Student: Which surface of the target does this minibinder cover?

Tutor: It covers a patch of demethylmenaquinone methyltransferase from Actinomycetes where a helix lies beside strands, mixing arginines with nonpolar side chains. Every structure and effect described here is predicted, and no binding measurements are involved.

Student: The target sequence is: MFDQVSPRYDLINDVLTAGNDRLWRIATTRAVMPRSGMRILDLAAGTGTSSAALAAHGAQVVAADFSEGMLEEGRRRHAGNDLVEFVRADATALPFEDDGFDAATISYGLRNIDDPRRALAEMRRVVKPGGLVVIAEFSTPPSALVRGPYAFYGRHVLPRIAGLINREAAGAYRYLTESIEAWPAQEELAAWLREAGLECVAYRNLTFGIVALHRGFVPREPKPAAKKPASAKKPAAAKPSAGGPR

The starting binder is: MRRVVYRLPPGLSPESRALAIDDLIFLDSPQTPEQRAAIVARIRAHLGMSDEEVEAFIEENLRAQ

A model of the two together, with the target as the first chain:
Amino acid sequence: MFDQVSPRYDLINDVLTAGNDRLWRIATTRAVMPRSGMRILDLAAGTGTSSAALAAHGAQVVAADFSEGMLEEGRRRHAGNDLVEFVRADATALPFEDDGFDAATISYGLRNIDDPRRALAEMRRVVKPGGLVVIAEFSTPPSALVRGPYAFYGRHVLPRIAGLINREAAGAYRYLTESIEAWPAQEELAAWLREAGLECVAYRNLTFGIVALHRGFVPREPKPAAKKPASAKKPAAAKPSAGGPR
Amino acid sequence: MRRVVYRLPPGLSPESRALAIDDLIFLDSPQTPEQRAAIVARIRAHLGMSDEEVEAFIEENLRAQ
Repeated sequence: MFDQVSPRYDLINDVLTAGNDRLWRIATTRAVMPRSGMRILDLAAGTGTSSAALAAHGAQVVAADFSEGMLEEGRRRHAGNDLVEFVRADATALPFEDDGFDAATISYGLRNIDDPRRALAEMRRVVKPGGLVVIAEFSTPPSALVRGPYAFYGRHVLPRIAGLINREAAGAYRYLTESIEAWPAQEELAAWLREAGLECVAYRNLTFGIVALHRGFVPREPKPAAKKPASAKKPAAAKPSAGGPR
Repeated sequence: MRRVVYRLPPGLSPESRALAIDDLIFLDSPQTPEQRAAIVARIRAHLGMSDEEVEAFIEENLRAQ
């Protein structure tokens, strides 16, 4: 293991976030309300930092990502954590049954999915009635006093700092800036969650709206009738991690 | 970020406690009137409060921040 790809990006991320990334993770984890007995799906989990934060509260976490490289590093990094299981998954076609999870979350990945509304629909599908969906994502600050300086920083400062490191870093941060600018405003994303069938949708801005947390709940069904039969063919559990018992 | 301690009624199940805390966290940010009403209704239902009791409860917990 060598984090030569990661250390340069970690340094850039620390500069860009001014150290707020940990605070954002804490706020996101609280919004998910992880506790023992919960089974949580963490999409675009990467190497599992957010998944480990959830598991630290006793929840069983399925850390799903499309990138095999991220999954392999995540399995290595968290080999001793029996509460985190890494699974390859496409967020727009999740390999999980209906109503299999108490919560689903995605941090800093939804804007990179080709069909984010399909991904939201899948998150709703796999979460039990009464469960919740939490989205943490970079957003455009709603205040003009913050938006202007923030946009100047992203357009003029970040690419120059990143270019001092290498061409790949400059490209990665250009993509980051462009994807944030193309991403819906906070209320529009809330509308997407409602359109996916989530109720009691709410959001809050972190760090002046540089990050937004959205959450919604899967509707409960009326309770006068008997429990509906499950139609899913697979269990809600993910495959075991590659390394087997550790 | 501030560490926040919410004052909840005694005797709540762990689930009801977690749900109320989540709703208070989101009320701590601006919401549309419709979003706020939905959150307040959830708190009222989970805590078994009257309309007046739930508004006082919310004011106490948000003002303490």

What happens with the binder mutations F to K at position 26 and S to E at position 29?

Tutor: They are predicted to impair binding. F26, in the binder's first helix, rests against target A31, A202, Y203, R204 and R215, while loop residue S29 touches target R204. The variant has no reliable pose. Lysine plausibly suits this arginine-flanked site poorly, but the pair cannot assign blame.

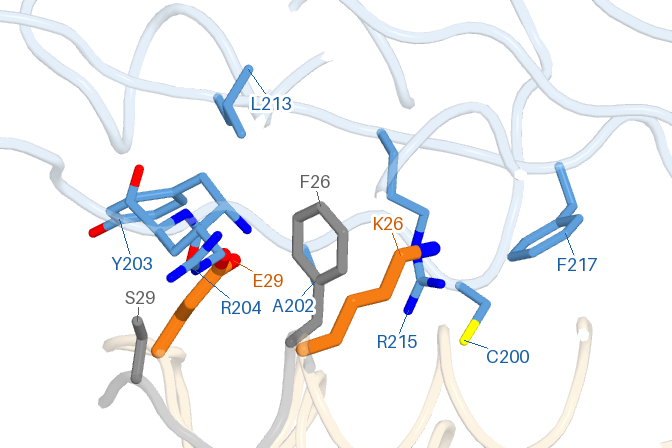
F to K at position 26 and S to E at position 29 are overlaid on the earlier pose near target Y203, R204 and R215, with old side chains gray, new ones orange and target residues blue. The close-ups each come from a single predicted structure, whose polar contacts are dashed; the text goes by what most predictions agree on, which may be fewer bonds.

Student: And S to E at position 29 alone?

Tutor: That is also expected to be a weaker binder. Glutamate might seem a natural partner for target R204, but the variant cannot be placed confidently. Perhaps only a small residue fits there.

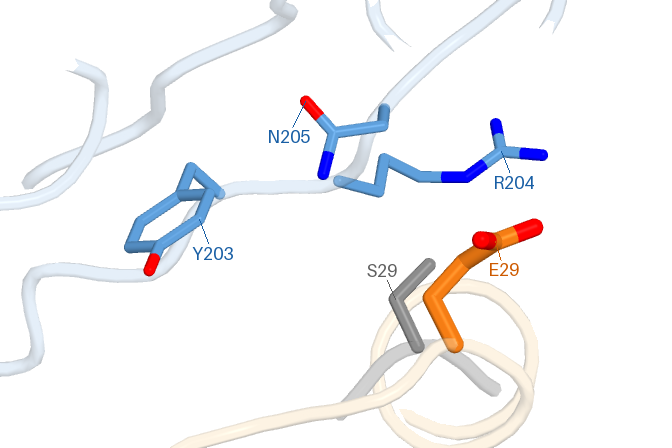
S to E at position 29 is shown near target Y203, R204 and N205.

Student: What about R to N at position 2 with R to M at position 42?

Tutor: It is inferior by the score, so the start remains the current lead. Binder R2 only grazes target R30, whereas R42, in the second helix, lies against target C200 and F217. The new pose is uncertain, and either mutation could be responsible.

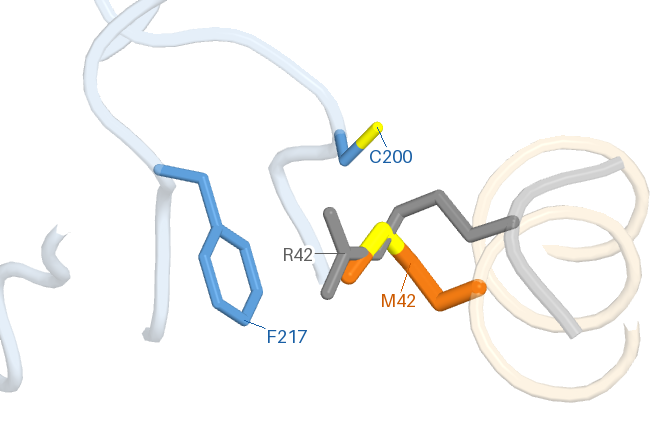
R to M at position 42 is shown beside target C200 and F217.

Student: What does D to S at position 22 do?

Tutor: It is predicted to improve binding greatly, giving a new current lead. The first-helix aspartate touched target M33 and formed a salt bridge with R215. Serine hydrogen-bonds to that arginine and fits against it, M33 and F217. The binder shifts, and its Y6 gains a hydrogen bond to target R30, although its Q31 loses one to the target backbone. A smaller side chain may allow better seating.

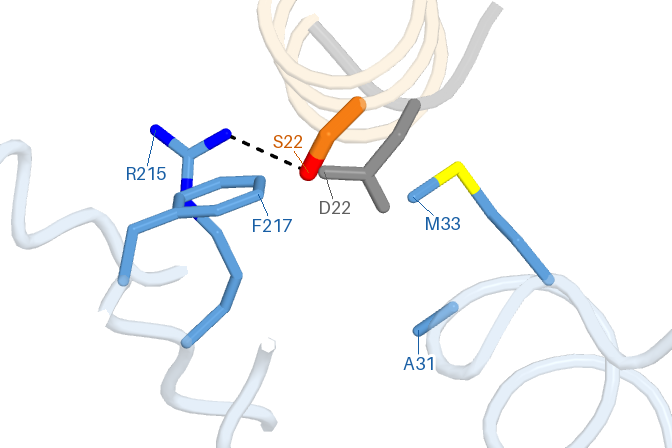
D to S at position 22 appears with target M33, R215 and F217.

Student: Keeping S22, how about D to Y at position 23 and D to L at position 28?

Tutor: This is expected to be a far weaker binder. In the current lead, D23 forms a salt bridge with target R215, and D28 with target R30. Both charges disappear, and no dependable pose remains to show which mutation matters more.

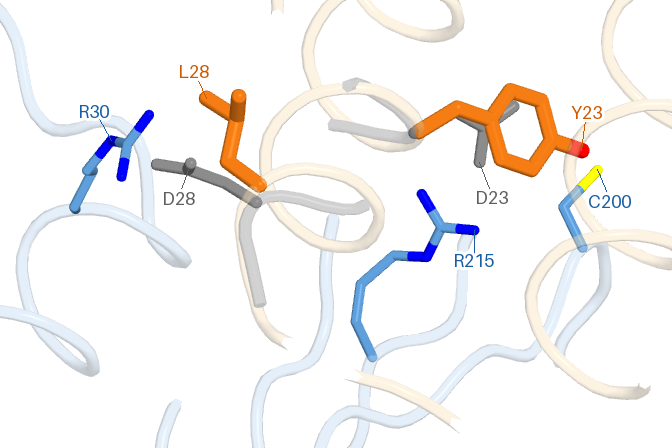
D to Y at position 23 and D to L at position 28 are overlaid on the earlier pose near target R30 and R215.

Student: And V to Q at position 4 with R to F at position 42?

Tutor: The variant is far inferior by the score. Binder V4 only brushes target R30, while R42 touches target C200 and sits near R215. Removing a positive charge there might look helpful, yet this combination has no trustworthy pose.

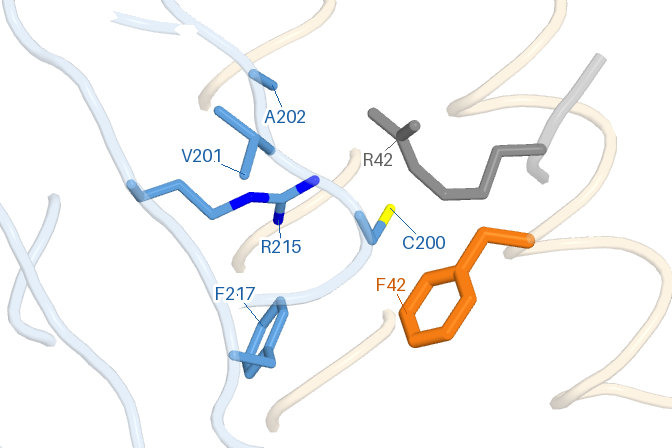
R to F at position 42 appears near target C200, R215 and F217.

Student: What about D to E at position 23 and D to R at position 28?

Tutor: Together they are predicted to improve binding, and both enter the current lead. E23 keeps the salt bridge to target R215 with a longer side chain. R28 gives up the bridge to target R30 and lies against target R204 despite their like charges. The pose shifts, bringing binder E15 against target R35 and binder A18 against target M33. This comparison credits neither mutation separately.

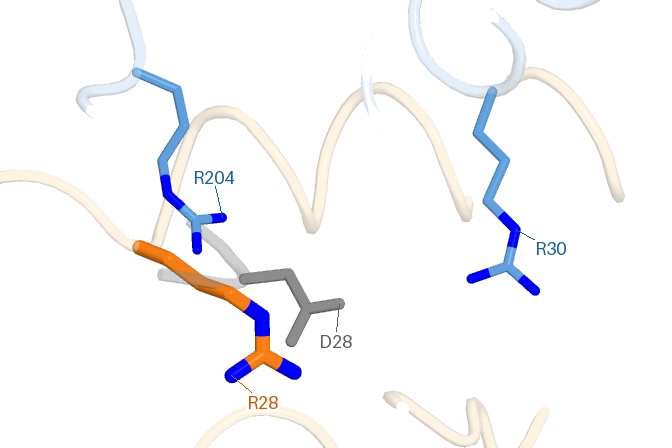
D to R at position 28 is shown with target R30 and R204.

Student: How does Y to V at position 6 fare?

Tutor: It is expected to be a weaker binder. The loop tyrosine leans on target R30, whereas valine makes no lasting contact, probably because it lacks the ring's reach.

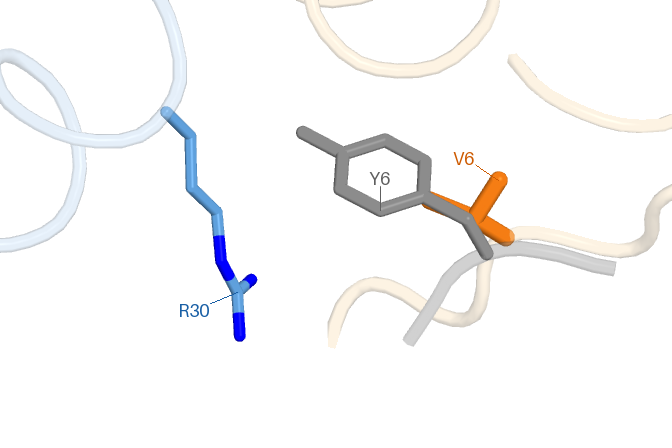
Y to V at position 6 is shown beside target R30.

Student: And F to Y at position 26?

Tutor: That is predicted to impair binding severely. The phenylalanine is surrounded by target A31, A202, Y203, R204, L213, H214 and R215, and the tyrosine variant cannot be placed reliably. Only a hydroxyl is added, which suggests a snug pocket without room or a partner for it.

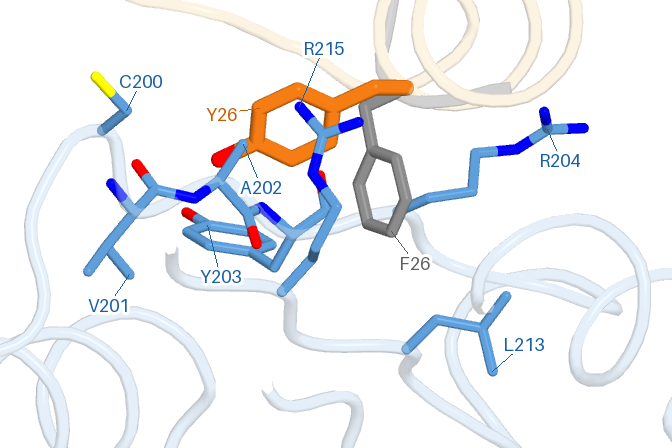
F to Y at position 26 is overlaid on the earlier pose among target A202, Y203, R204, L213 and R215.

Student: What about R to D at position 28?

Tutor: It is inferior by the score, so R28 stays. Aspartate touches target R204 and makes a backbone hydrogen bond to it, but binder S22 loses its hydrogen bond to target R215, and F26 its contact with target H214. With E23 present, arginine is therefore preferred, perhaps through how the helix sits, since local charge would suggest the opposite.

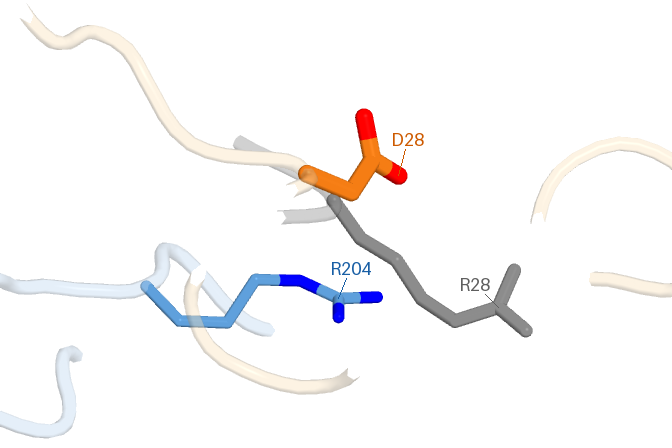
R to D at position 28 appears beside target R204.

Student: What follows from L to A at position 19 and I to D at position 25?

Tutor: The variant is expected to be a stronger binder and becomes the current lead. Where isoleucine rested against target R30 and R204, aspartate forms salt bridges with both and keeps the backbone hydrogen bond to R204. Alanine retains little of leucine's contact with target M33, and binder S22 loses its hydrogen bonds. The new bridges are a plausible cause, though the mutations are not separated.

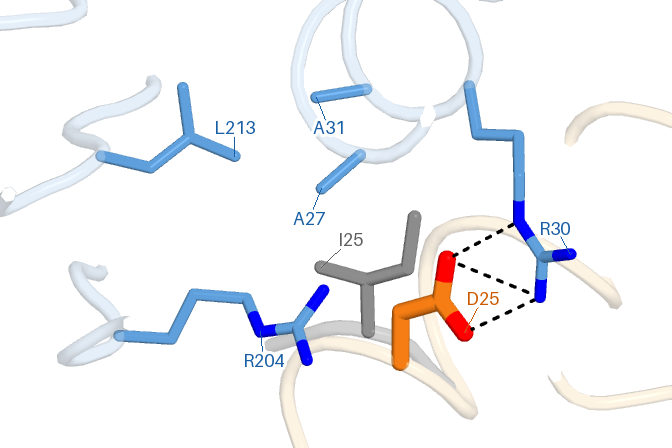
I to D at position 25 is shown near target R30 and R204.

Student: And D to K at position 25 with R to F at position 42?

Tutor: They are predicted to impair binding sharply. Lysine puts a positive charge where D25 paired with target R30 and R204, and phenylalanine replaces an arginine touching target F217. Repulsion is plausible, but the pose is unresolved, and F42 also featured in an earlier unfavorable pair.

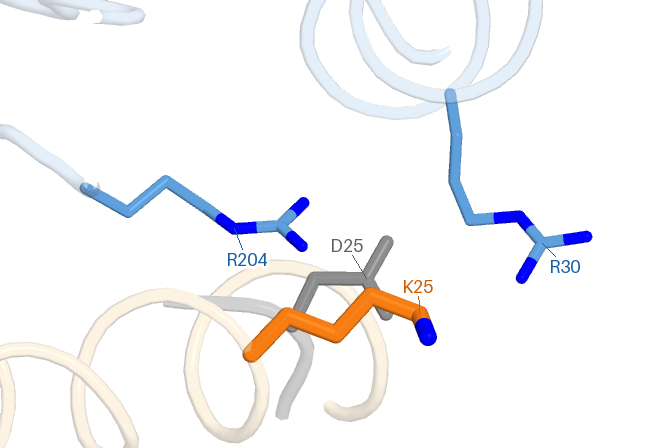
D to K at position 25 appears with target R30 and R204.

Student: How about S to R at position 22 and E to A at position 23?

Tutor: That is far inferior by the score. A bulky cation replaces the serine beside target M33, and alanine cannot keep the salt bridge to target R215. Crowding or lost charge pairing could be responsible, but there is no reliable pose to tell.

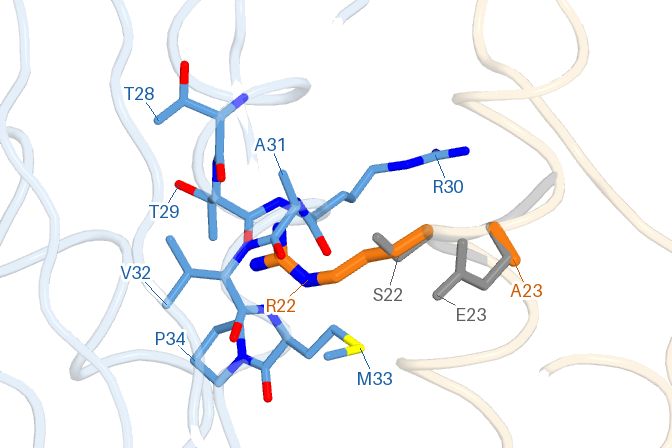
S to R at position 22 and E to A at position 23 are overlaid on the earlier pose near target R30, A31 and M33.

Student: What about M to V at position 1 and Q to N at position 35?

Tutor: Predicted binding is about unchanged, and the current lead stays. Binder M1 lies against target L23 and L206, while valine merely skims L23. At position 35, in the second helix, either amide hardly reaches the target. Binder D25 also loses its bridge to target R204, without evident net cost.

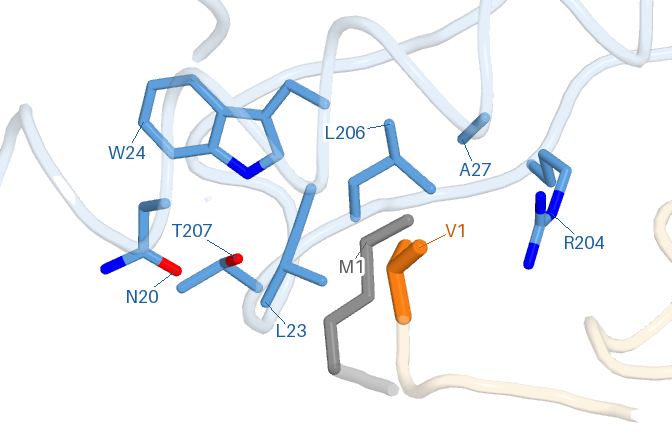
M to V at position 1 is shown near target L23 and L206.

Student: And S to T at position 22 with Q to K at position 35?

Tutor: This is expected to be a weaker binder. Threonine still touches target M33. Lysine gains a salt bridge with target E187 but approaches target R194, and binder D25 loses its bridge to target R204. The preceding variant tolerated that loss, so repulsion or threonine's extra methyl may matter more.

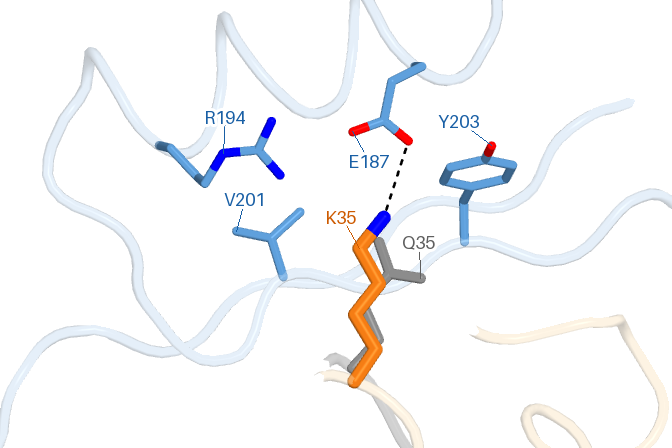
Q to K at position 35 appears with target E187 and R194.

Student: Which design is best overall?

Tutor: The current lead, carrying A19, S22, E23, D25 and R28, is expected to be a far stronger binder than the start, and its interface is modelled confidently. Its sequence is: MRRVVYRLPPGLSPESRAAAISELDFLRSPQTPEQRAAIVARIRAHLGMSDEEVEAFIEENLRAQ

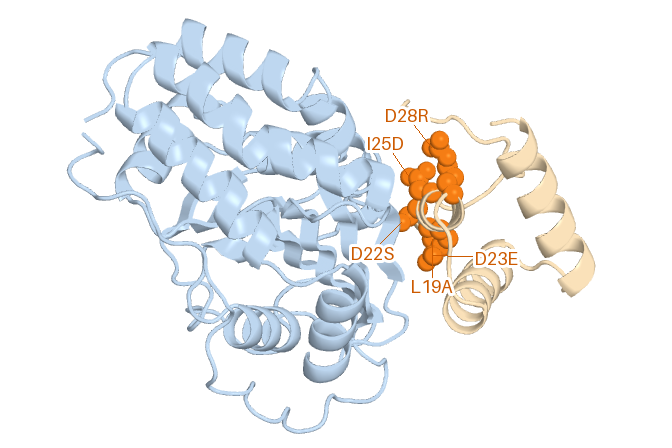
The whole complex shows the target in pale blue and the binder in pale orange, with side chains that differ from the start as orange spheres.

Student: What does this target want from a binder?

Tutor: The predictions favor an interface carried by the binder's first helix: phenylalanine at 26 in the pocket, a small serine at 22 beside target M33, and acids at 23 and 25 facing target R215, R30 and R204. They also favor tyrosine at 6, serine at 29 and arginine at 28, while arginine at 42 seems worth keeping on the evidence of paired mutations only. They argue against polar groups at 26 and, less directly, bulk at 22 or positive charge at 25. Nor do they favor an acid beside every target arginine, since positions 22, 28 and 29 each fare better without one.